Nanobody substitutions against a Parcubacteria HTH deoR-type protein

The nanobody covered a helical surface and an adjoining loop on its target, an HTH deoR-type domain-containing protein from the Parcubacteria group. All structures and effects on binding described here were computed, and none was measured.

Target: MPAPEPPQAATSAPAIPAPASTSSPQATHAARDLLVKARATIQDRKHKKLEKILEALTVKGKITNDEVEKLLHVSDATATRYLSALEKEGKIQQVGRTGKAVEYTRI

Starting nanobody: QVQLVESGGGLVQAGDSLRLSCAASGRTSSILYMGWFRQAPGKERERVASITISDGSTDYADSVKGRFTISRDNAKRTLYLQMNTLKPEDTAVYYCAANDDTAKVYWGQGTQVTVSS

Numbering ran sequentially along each chain, without an antibody numbering scheme. The target's helices presented charged K52, E55, K60 and E67 alongside A56, T58, V59 and L71, while the loop supplied G61 and K62. Every substitution was in the binder, and each trial was compared with the baseline, the best design up to that point.

Trial 1. Substituting N to K at position 99 was predicted to render the binder less potent than the baseline. In CDR3, N99 had packed against target E55 and V59. Lysine could in principle pair with glutamate, but the variant had no reliable pose, perhaps because a long, charged side chain was awkward beside the valine.

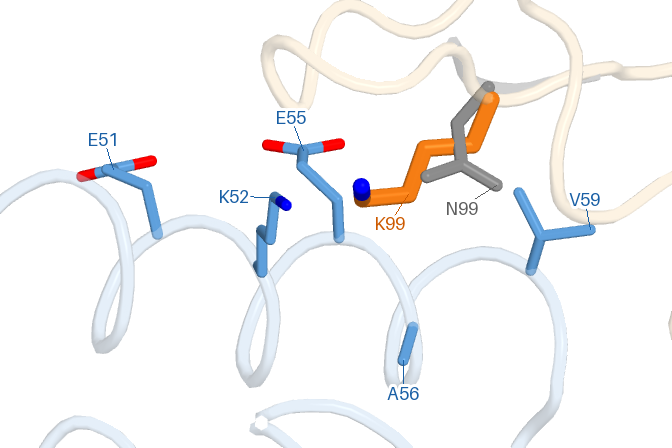
N to K at position 99, overlaid on the baseline pose near target E55 and V59, with the old side chain gray, the new one orange and target residues blue. The close-ups each come from a single predicted structure, whose polar contacts are dashed; a bond that most other predictions lack is treated as absent in the text.

Trial 2. With N to L at position 99 and K to R at position 104, the predicted interface was likely worse than the baseline's. In CDR3, N99 had rested on target E55 and V59, while K104 only grazed E55. The variant could not be placed confidently, and the two effects could not be separated.

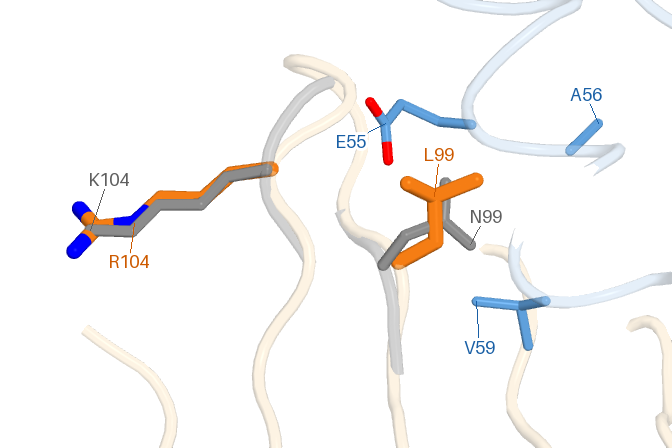
N to L at position 99 and K to R at position 104, overlaid on the baseline pose near target E55, A56 and V59.

Trial 3. Introduced together, I to V at position 53 and N to L at position 99 impaired predicted binding. Binder I53, in CDR2, had made no lasting target contact, and the variant's pose was uncertain. The leucine shared with trial 2 was the likelier cause.

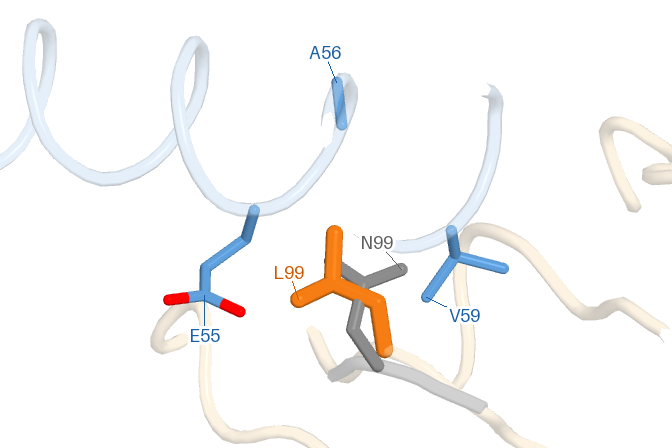
N to L at position 99, overlaid on the baseline pose near target E55, A56 and V59.

Trial 4. Substituting S to E at position 50 was expected to make the binder less potent. In CDR2, S50 had packed against target K60 and hydrogen-bonded to its backbone. No dependable pose emerged, suggesting that a longer, charged side chain fitted poorly so near the backbone, despite the lysine's opposite charge.

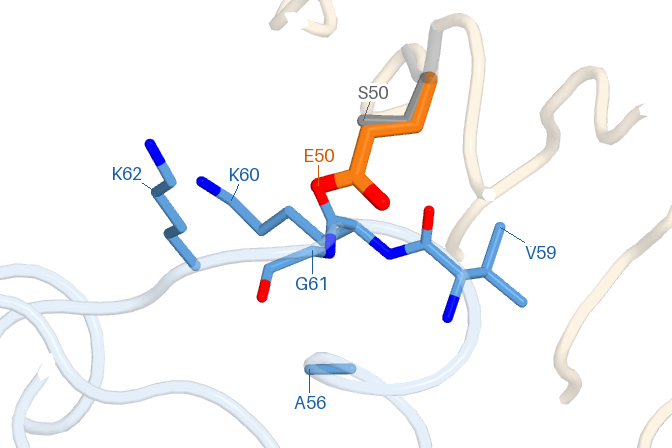
S to E at position 50, overlaid on the baseline pose near target V59, K60, G61 and K62.

Trial 5. With S to T at position 50 and D to R at position 101, the predicted interface was about equal to the baseline's. T50 still packed on target K60 but lost the hydrogen bond. In CDR3, D101 had grazed target K52, whereas R101 hydrogen-bonded to target H73. Framework R47 also gained hydrogen bonds to the backbone of target L57, T58 and V59. Gains and losses may have cancelled, and neither substitution was kept.

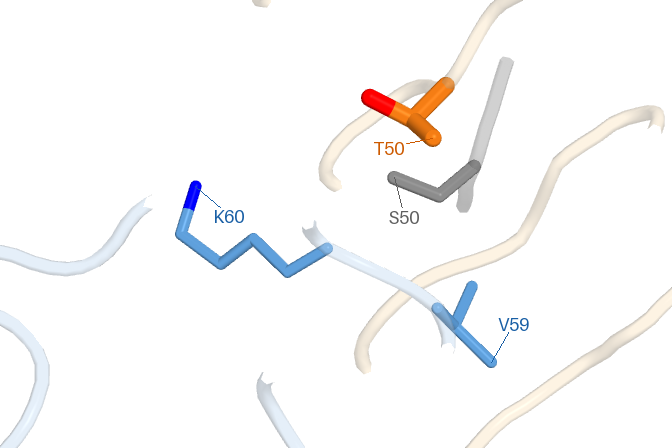
S to T at position 50, beside target V59 and K60.

Trial 6. In this binder, N to H at position 99 impaired modelled binding. Asparagine's packing on target E55 and V59 gave way to an uncertain pose. A polar ring may have been a poor match for the nonpolar valine.

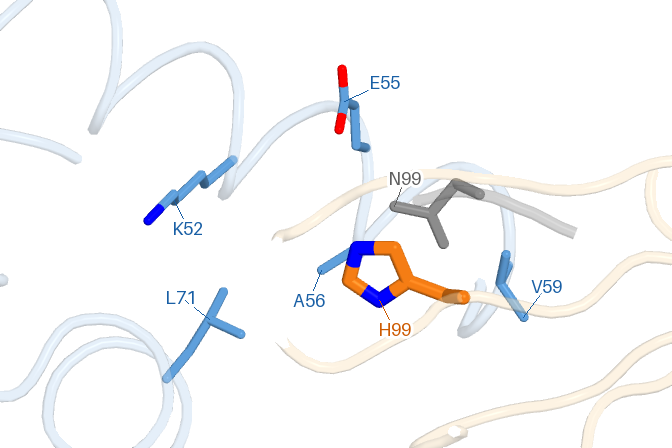
N to H at position 99, beside target E55, A56, V59 and L71.

Trial 7. Combining G to F at position 35 with V to H at position 105 was predicted to lower potency. G35 in CDR1 had brushed target V59, and V105 in CDR3 had packed on target T58. Both substitutions added bulk, so crowding was plausible, but there was no trustworthy pose to implicate either.

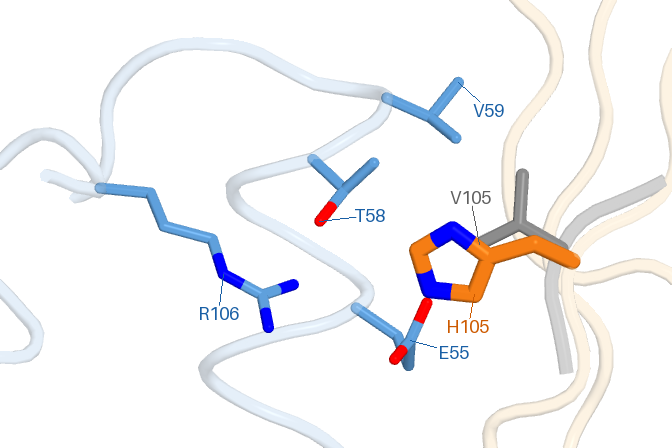
V to H at position 105, overlaid on the baseline pose near target E55, T58 and V59.

Trial 8. For N to L at position 99 alone, the computed interface was likely worse than the baseline's. Where asparagine had met target E55 and V59, leucine gave no settled pose. This substitution could therefore account for trials 2 and 3, although the contacts did not explain its effect in the starting design.

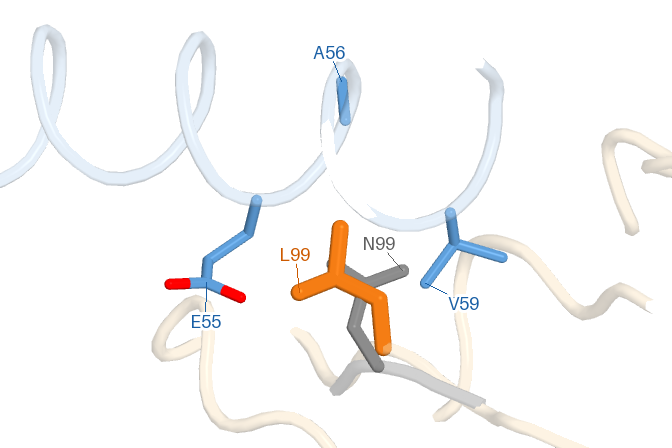
N to L at position 99, overlaid on the baseline pose near target E55, A56 and V59.

Trial 9. Introducing G to M at position 35 and A to V at position 97 weakened predicted binding. G35 and the CDR3 residue A97 had both lain just within reach of target V59. The variant had no reliable pose, possibly because larger side chains took up room that the target's valine needed.

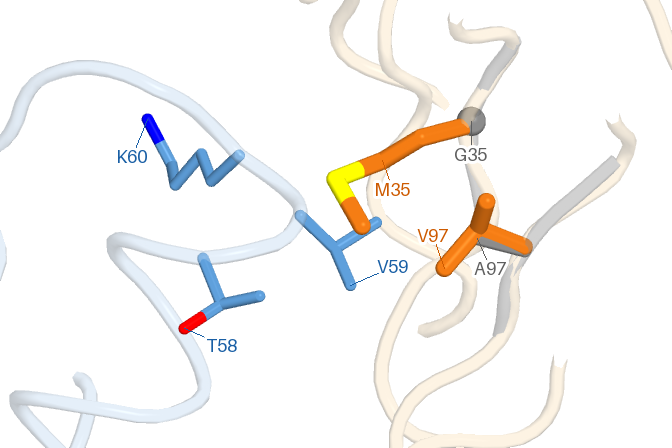
G to M at position 35 and A to V at position 97, overlaid on the baseline pose near target T58, V59 and K60.

Trial 10. Substituting L to I at position 32 was predicted to render the binder more potent. In CDR1, L32 had made no persistent target contact, and I32 only brushed target L71. So light a touch hardly explained the gain, and branching nearer the backbone may have adjusted the loop. This design became the baseline.

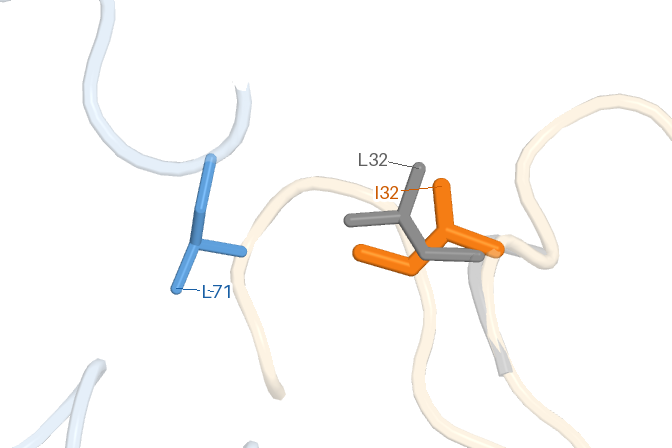
L to I at position 32 near target L71, with the earlier binder overlaid on the new pose.

Trial 11. With I to P at position 32 and D to T at position 59, the predicted interface was likely worse than the baseline's. I32 had brushed target L71, and binder D59 in CDR2 had formed a salt bridge with target K62. Threonine removed that charge and proline could have distorted CDR1, so either might explain the loss of a confident pose.

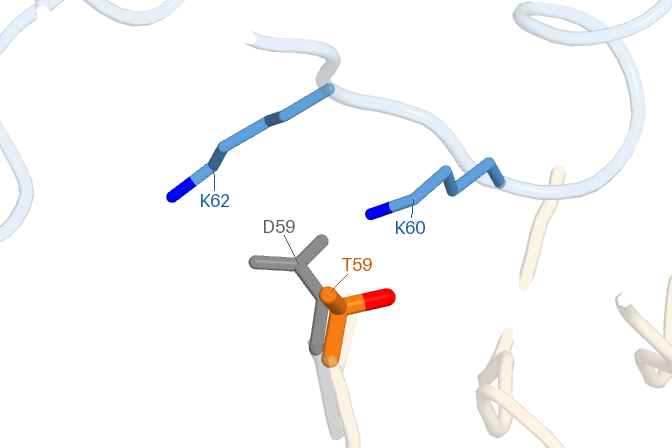
D to T at position 59, beside target K60 and K62.

Trial 12. In this baseline, N to F at position 99 impaired predicted binding. N99 had packed on target V59 and hydrogen-bonded to the backbone of target E55. F99 lost that bond but spread over target E55, A56, V59 and L71. Binder Y33 also lost its packing on target V59, and binder R47 its packing on target K60. The wider contact apparently did not repay these losses.

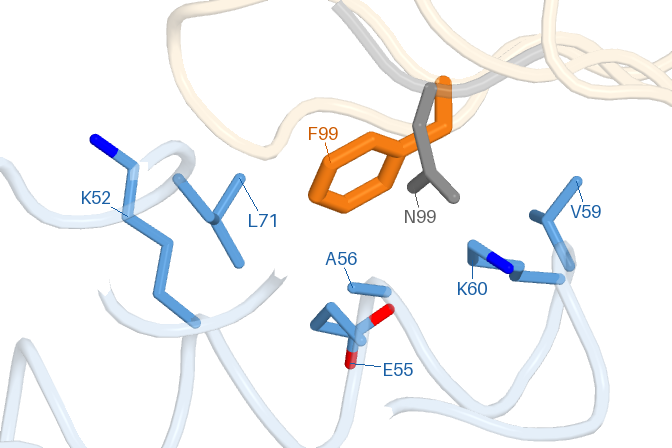
N to F at position 99, beside target E55, A56, V59 and L71.

Trial 13. Combining G to F at position 35 with A to I at position 103 was expected to make the binder far less potent. G35 had grazed target V59, and A103 in CDR3 had packed on target K52 and E55. No dependable pose remained. Either enlargement could have caused crowding, and neither was tested alone.

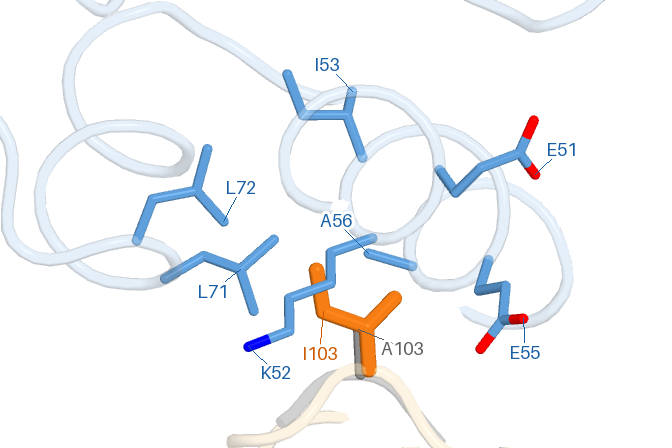
A to I at position 103, overlaid on the baseline pose near target K52, E55 and A56.

Trial 14. With N to F at position 99 and V to T at position 105, the predicted interface was far better than the baseline's. F99 again traded the backbone hydrogen bond for packing on target E55, A56, V59 and L71. V105 had packed on target T58 and V59, whereas the similarly sized T105 hydrogen-bonded to target E55. Binder R47 gained packing on target V59 as binder Y33 lost it. Only the threonine distinguished this variant from trial 12, so it made the difference alongside F99, probably by giving E55 a polar partner again. Both substitutions entered the baseline.

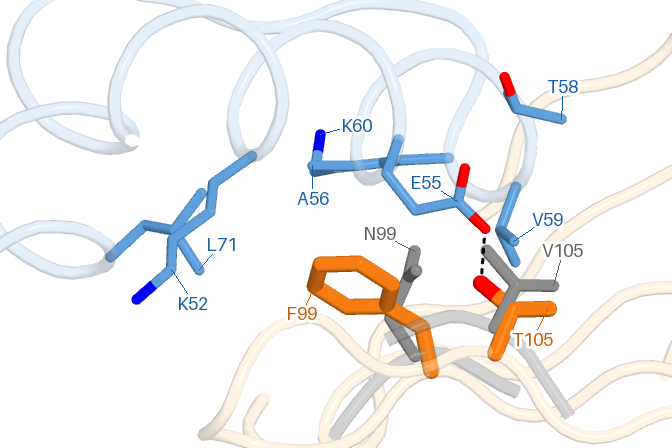
N to F at position 99 and V to T at position 105, beside target E55, A56, T58, V59 and L71.

Trial 15. Introduced together, M to D at position 34 and F to L at position 99 improved predicted binding. In CDR1, D34 grazed target V59 just as M34 had. L99 kept the packing on target E55, A56 and V59 but no longer packed on L71. These contacts did not explain the gain or assign it to either substitution. Leucine had fared worse in trial 8, so its value seemed to depend on its surroundings, which now included I32, D34 and T105. Both substitutions were carried forward.

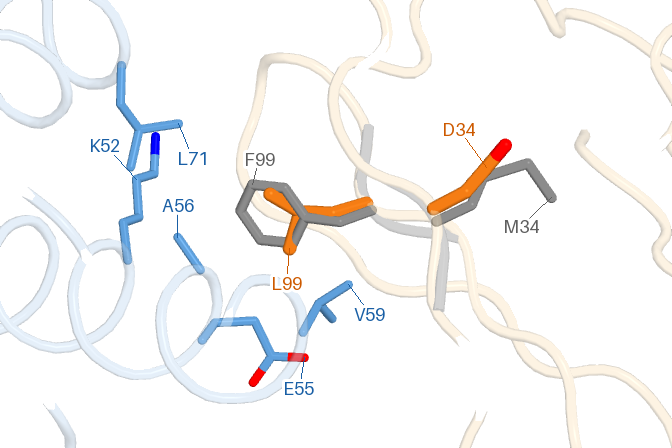
M to D at position 34 and F to L at position 99, beside target E55, A56, V59 and L71.

Trial 16. Substituting T to S at position 102 was predicted to leave the binder about equally potent. Both versions of this CDR3 residue only skimmed target K52, so the methyl group probably mattered little. The baseline was unchanged.

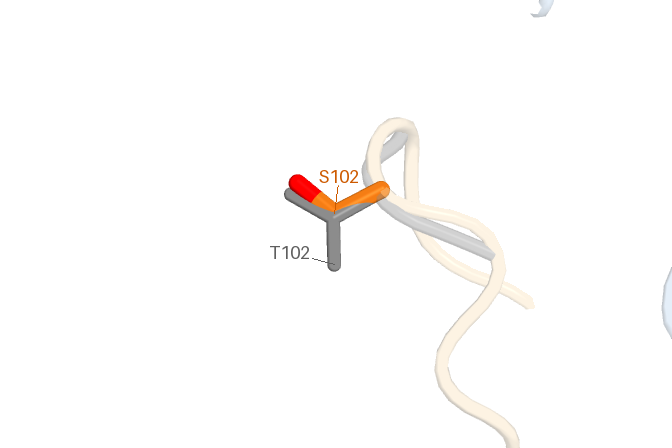
T to S at position 102, with no target residue close enough to be drawn.

Trial 17. For Y to F at position 33, the modelled interface was far worse than the baseline's. Both rings packed on target K60 from CDR1, but the pose shifted and binder R47 lost its packing on target V59. The hydroxyl seemed to help position the binder, although no specific hydrogen bond accounted for this.

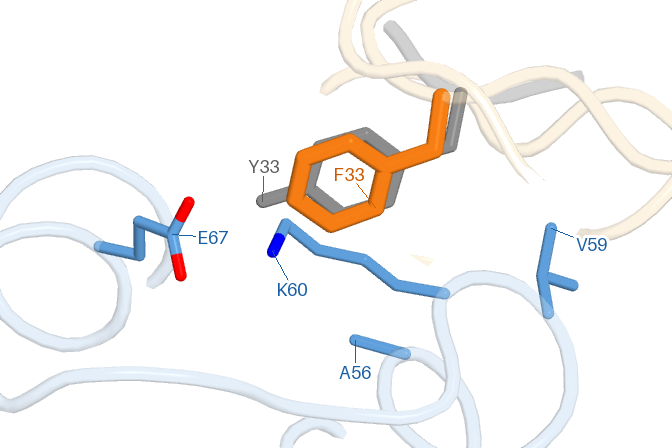
Y to F at position 33, beside target A56, V59, K60 and E67.

Trial 18. In this baseline, L to H at position 99 impaired predicted binding. Histidine packed on target E55, A56 and V59 as leucine had, and binder Y33 gained packing on target A56. However, framework F37 lost its packing on target T58, and T105 lost its hydrogen bond to target E55. The polar ring may have unsettled these neighbouring contacts.

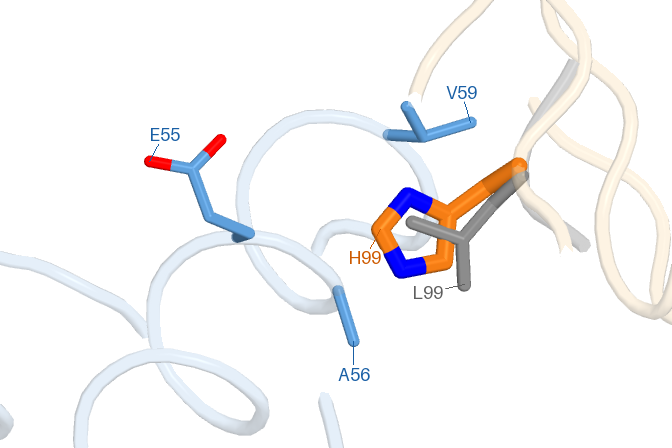
L to H at position 99, beside target E55, A56 and V59.

The best design came from trial 15. It carried I32, D34, L99 and T105, and its confidently predicted interface was far better than that of the start.

Final nanobody: QVQLVESGGGLVQAGDSLRLSCAASGRTSSIIYDGWFRQAPGKERERVASITISDGSTDYADSVKGRFTISRDNAKRTLYLQMNTLKPEDTAVYYCAALDDTAKTYWGQGTQVTVSS

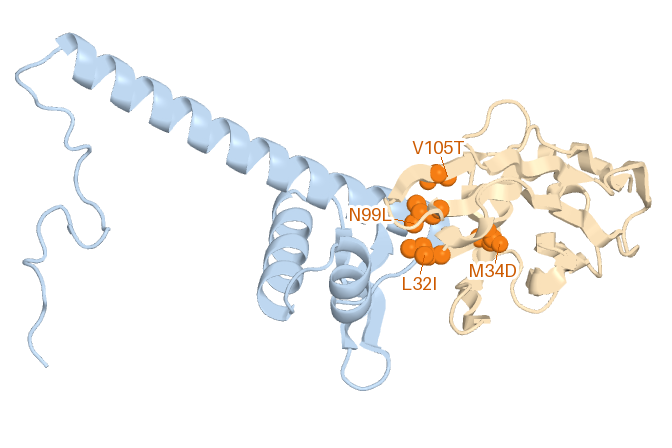
The whole final complex, with the target pale blue, the binder pale orange and side chains that differ from the start as orange spheres.

The predictions favored a binder that surrounded target V59 with F37, R47 and a nonpolar residue at position 99. Leucine or phenylalanine there succeeded only in designs where T105 hydrogen-bonded to target E55. Target K60 was held by tyrosine at position 33, with its hydroxyl intact, and by a small serine at position 50 bonding to the backbone. An acidic D59 met target K62, and a compact A103 rested on target K52. Isoleucine was preferred to leucine at position 32, while D34 was never assessed alone.

The predictions disfavored phenylalanine at position 33, glutamate at 50, and lysine or histidine at 99. Larger residues at 35, 97, 103 and 105, proline at 32 and loss of the charge at 59 also appeared in poorer designs, though only in pairs, which left their individual costs uncertain.